# Side-chain requirements of a minibinder against a Microscilla isomerase

A methionine projects from a helix of the putative 5-carboxymethyl-2-hydroxymuconate delta-isomerase from Microscilla, within a small nonpolar patch bordered by charged residues. This surface is the target of a 73-residue minibinder.

Target sequence: MPHFVIECNQSIIERKKPEEVVQAVFDVANASGLFDVQNIKVRLNPYQYYLTANTQADFIHVFARIMEGRTTEMKSILAKKITACLVEMFPNVASVSVDVSDLEKATYCNKRMLS

Starting binder sequence: GLTLAEEFEELAKEFGDENAMGQLRFLRNEAEEEAARRGIKSEAGKRAILERLVERNLPPALEELRRRRRRNQ

The binder's second helix lies across this methionine, M74, and the neighbouring target residues L34 and I77, while its third helix meets target T71 and E73. All structures here are modelled, and every statement about binding is a prediction drawn from them rather than a measurement. Each design is compared with the parent sequence, the best one found up to that point.

## The second helix and the target's basic residues

Binder mutation E33Q is predicted to be neutral and is not retained. The glutamate forms a salt bridge with target K81, and the glutamine replaces it with a hydrogen bond. An uncharged polar partner seems sufficient, perhaps because binder E30 also pairs with this lysine.

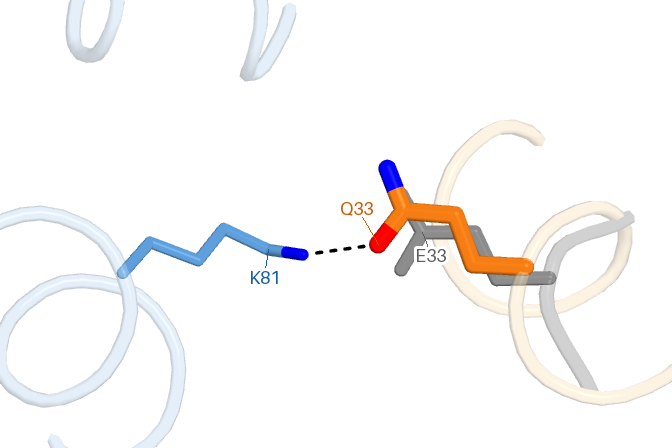
E33Q beside target K81, with the old side chain in gray, the new one in orange and the target residue in blue. Only one of the repeated predictions is pictured each time, with dashes for its possible hydrogen bonds; the discussion ignores those that don't recur across predictions.

With E30D, computed binding goes down, and the parent sequence stands. E30 rests against target I77 while reaching K81, whereas the aspartate cannot be placed reliably. Since the charge is unchanged, the missing methylene probably matters for reach and packing.

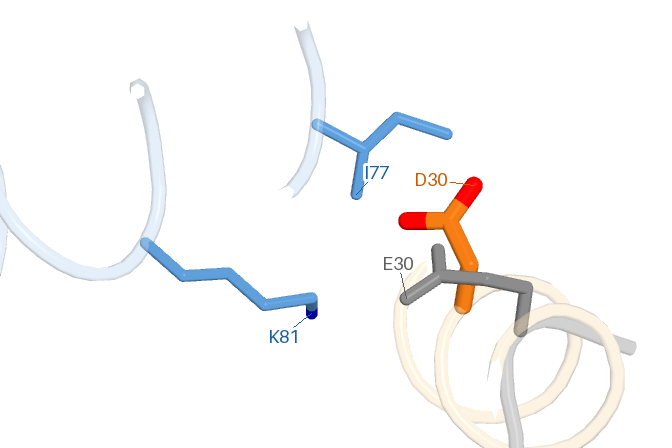
E30D with target I77 and K81.

The N19D design is predicted to bind better and becomes the parent sequence. Asparagine only grazes R70, in a target loop, but aspartate forms a salt bridge with it. The two side chains are nearly the same size, so complementary charge is the likely source of the gain.

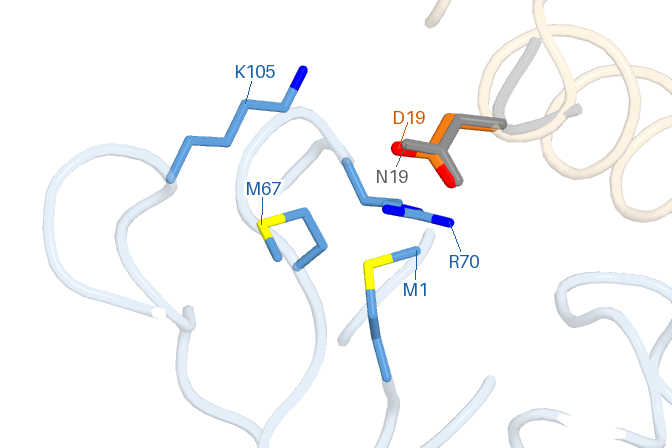
N19D with target M1, M67, R70 and K105.

## The nonpolar patch and its polar edge

F26L is predicted to be strongly deleterious and is discarded. Binder F26 lies against target S32, L34, M74 and I77, bridging two segments of the target chain, while leucine finds no well-defined position. A smaller, branched side chain presumably cannot cover the surface that the flat ring spans.

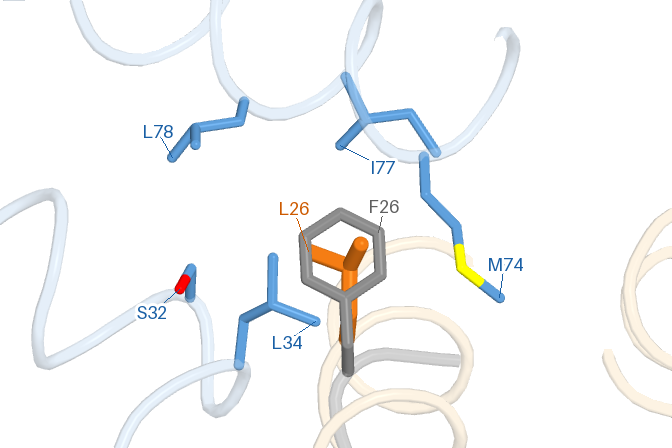
F26L with target S32, L34, M74, I77 and L78.

In the binder's third helix, N57D is predicted to be harmful and is set aside. Asparagine hydrogen-bonds to target T71 and E73 and nestles against them and M74. Aspartate lacks the amide's donor group and brings a negative charge close to E73. These costs apparently outweigh new packing of binder D19 against target M67 and R70.

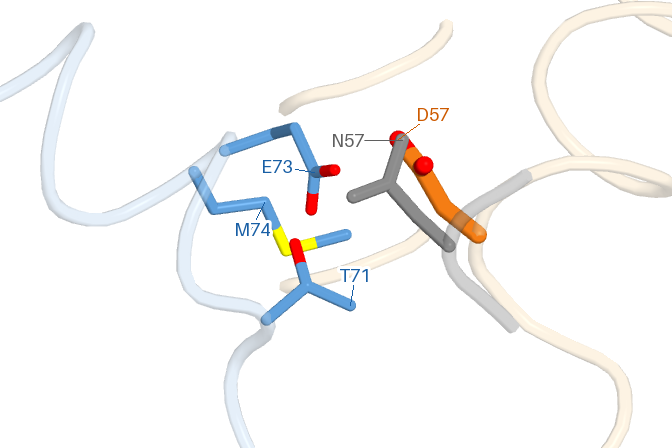
N57D with target T71, E73 and M74.

The double mutant E18D/R56K is predicted to bind worse, and neither mutation is kept. Binder position 18 remains acidic beside target D36, while K56 preserves the salt bridge to target E73 and adds packing there. Elsewhere, binder D19 settles against R70 and binder R25 pairs with D36, but N57 loses its hydrogen bond to E73. That loss may contribute, although the effects of the two mutations cannot be separated.

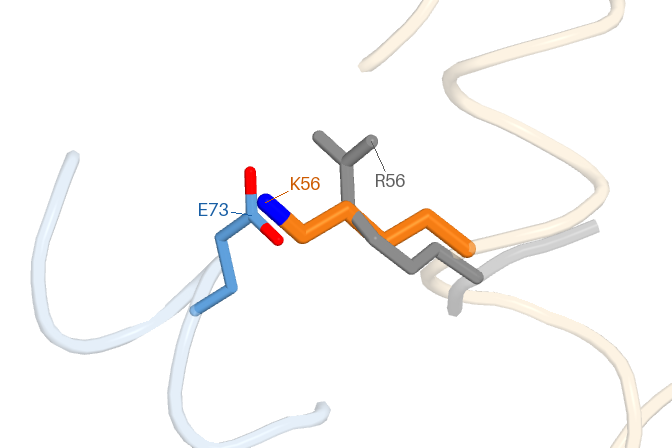
R56K with target E73.

Computed binding goes up with Q23M, which joins N19D in the parent sequence. Glutamine already lies against target R70 and M74. Methionine keeps these contacts and extends to G69, and binder D19 gains packing against R70. A flexible nonpolar chain plausibly suits M74 and the aliphatic part of R70 better than an amide, which is costly to remove from water.

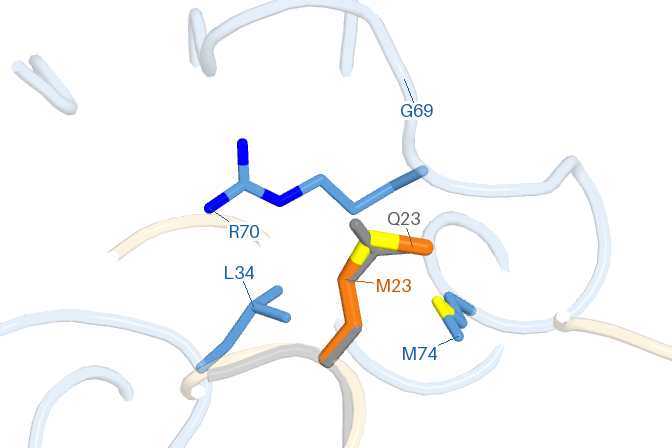
Q23M with target L34, G69, R70 and M74.

The F26V design is predicted to bind far worse, so phenylalanine stays. Where the ring contacts target S32, L34, M74 and I77, the model offers no dependable placement for valine. Together with F26L, this suggests that hydrophobicity is insufficient without the ring's size or shape.

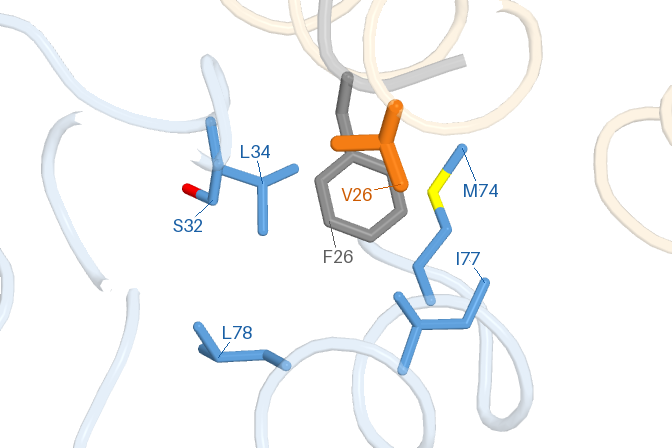
F26V with target S32, L34, M74, I77 and L78.

## Positions outside the contact surface

E55A is predicted to be harmless, but brings no gain and is not adopted. Neither side chain at this third-helix position makes lasting contact with the target. Binder M23 loses its contact with target G69, apparently at little cost.

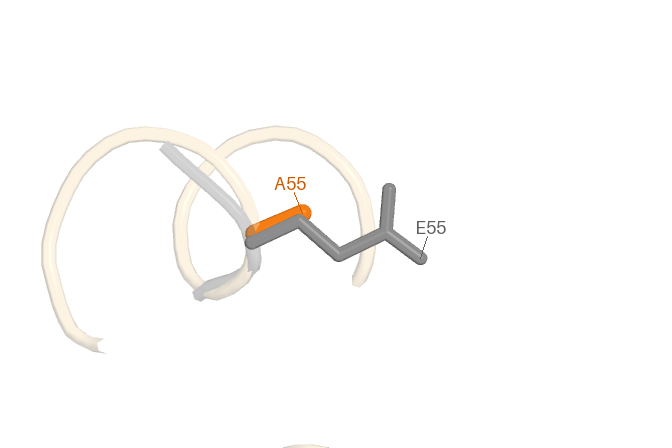
E55A, with no target residue near enough to draw.

Computed binding is essentially unchanged by K41R, and the parent sequence remains. The residue sits in a binder loop, where neither lysine nor arginine consistently reaches the target.

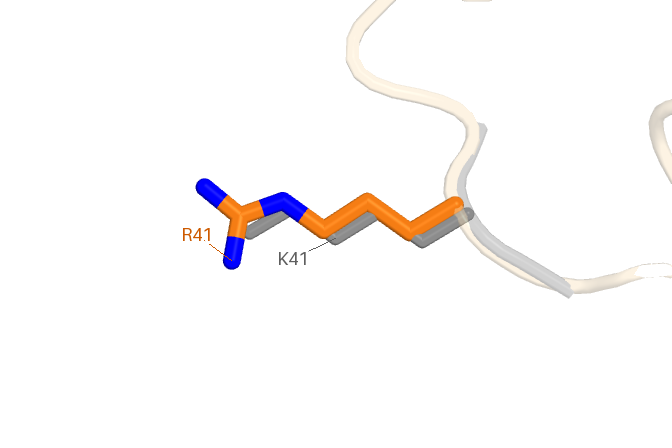
K41R, with no target residue near enough to draw.

R68K, in the third helix, is predicted to be neutral and is left out. The charge is conserved, and neither residue engages the target steadily. The contact between M23 and target G69 again disappears, which suggests that it is not the main benefit of Q23M.

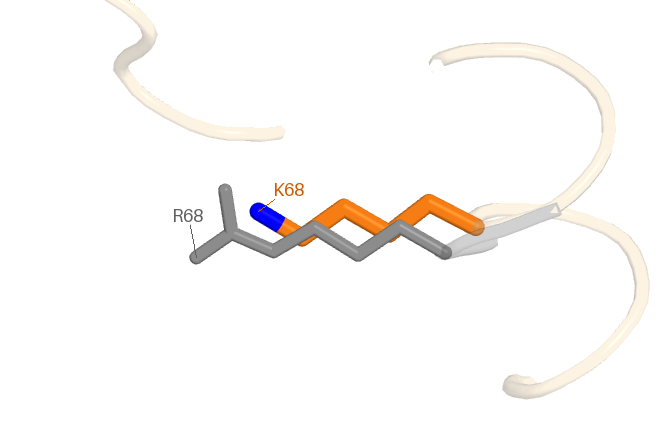
R68K, with no target residue near enough to draw.

## The target segment from A31 to D36

E18R/R25H is predicted to be deleterious and is not carried forward. R18 turns a like-charge approach to target D36 into a salt bridge. H25 still touches target G33 but lacks arginine's hydrogen bond to its backbone, and M23 loses contact with G69. The missing hydrogen bond may outweigh the new charge pair, though neither mutation is tested alone.

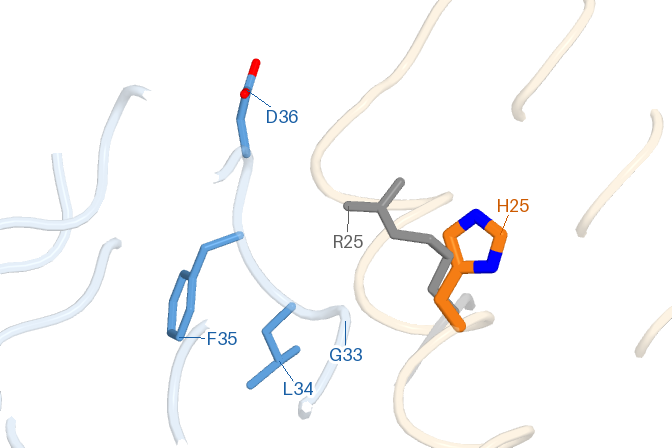
R25H with target G33, L34, F35 and D36.

With E18K, computed binding stays about level, and E18 is retained. Lysine removes the negative charge near target D36 but scarcely reaches that residue. The apparent repulsion in the parent sequence therefore seems to cost little.

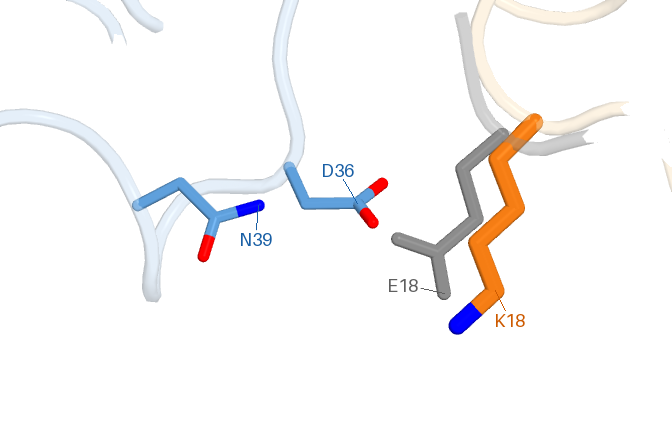
E18K with target D36 and N39.

The N29F design is predicted to bind about as well as the parent sequence and does not replace it. Asparagine hydrogen-bonds to the backbone of target A31 and S32, whereas phenylalanine leans on S32 and G33. The added packing may roughly repay the lost polar contacts.

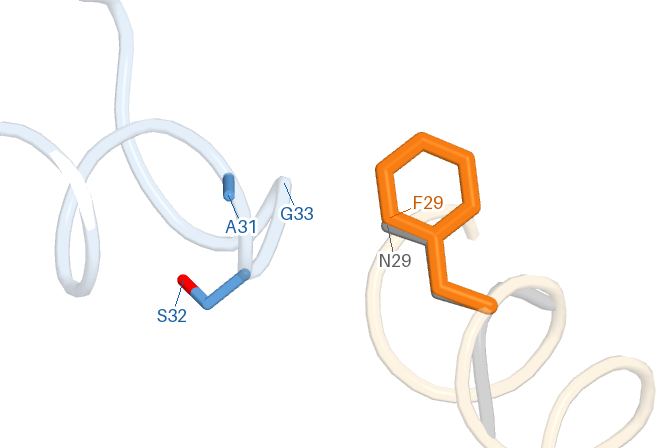
N29F with target A31, S32 and G33.

## The third helix and the contacts with K81

V54A/E55A is predicted to be beneficial, and both mutations enter the parent sequence. Neither binder position holds a steady contact with the target before or after, so the contacts do not explain the gain. Because E55A alone is predicted to be neutral, V54A or the combination appears responsible, possibly through the packing of the binder's own helices.

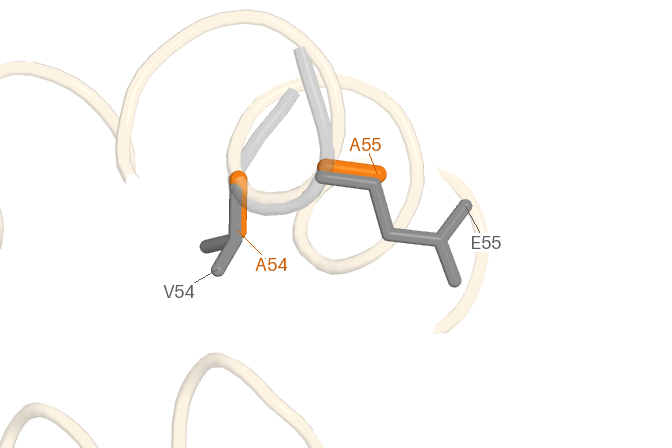
V54A/E55A, with no target residue near enough to draw.

Computed binding goes down sharply with E30G/E33Q, and the pair is discarded. Glycine gives up the packing against target I77 and the salt bridge to K81, while Q33 only brushes the lysine with which E33 pairs. E33Q alone is predicted to be harmless in the starting sequence, which points to E30G or to the joint loss of both acids. Glycine may also destabilize the helix.

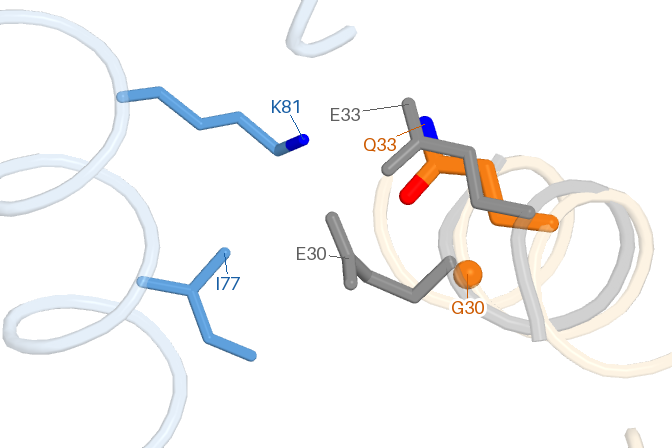
E30G/E33Q with target I77 and K81.

## The interface as a whole

The best design carries N19D/Q23M/V54A/E55A. It is predicted to bind far better than the starting sequence, and its interface is modelled with confidence.

Final binder sequence: GLTLAEEFEELAKEFGDEDAMGMLRFLRNEAEEEAARRGIKSEAGKRAILERLAARNLPPALEELRRRRRRNQ

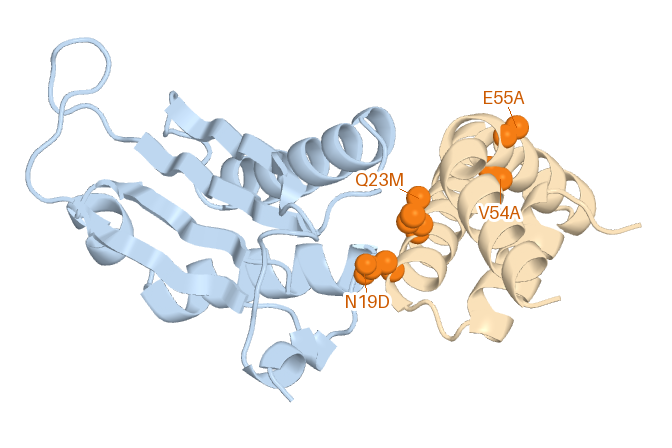
The final complex, with the target in pale blue, the binder in pale orange and side chains that differ from the start as orange spheres.

The predictions favor a nonpolar centre over target M74, with a broad ring such as phenylalanine at binder position 26 and methionine at 23. Around it, they favor aspartate at 19 to pair with target R70, glutamate at 30 to span I77 and K81, and a neutral amide at 57 to hydrogen-bond with T71 and E73. The arginines at 25 and 56 seem worth keeping, although that evidence comes only from double mutants. Alanines at 54 and 55 are predicted to be helpful together, while positions 18, 29, 33, 41 and 68 tolerate the single mutations examined.

The predictions argue against smaller aliphatic residues at 26, a shortened side chain at 30, an acid at 57 beside target E73, and any design that leaves target K81 without an acidic partner.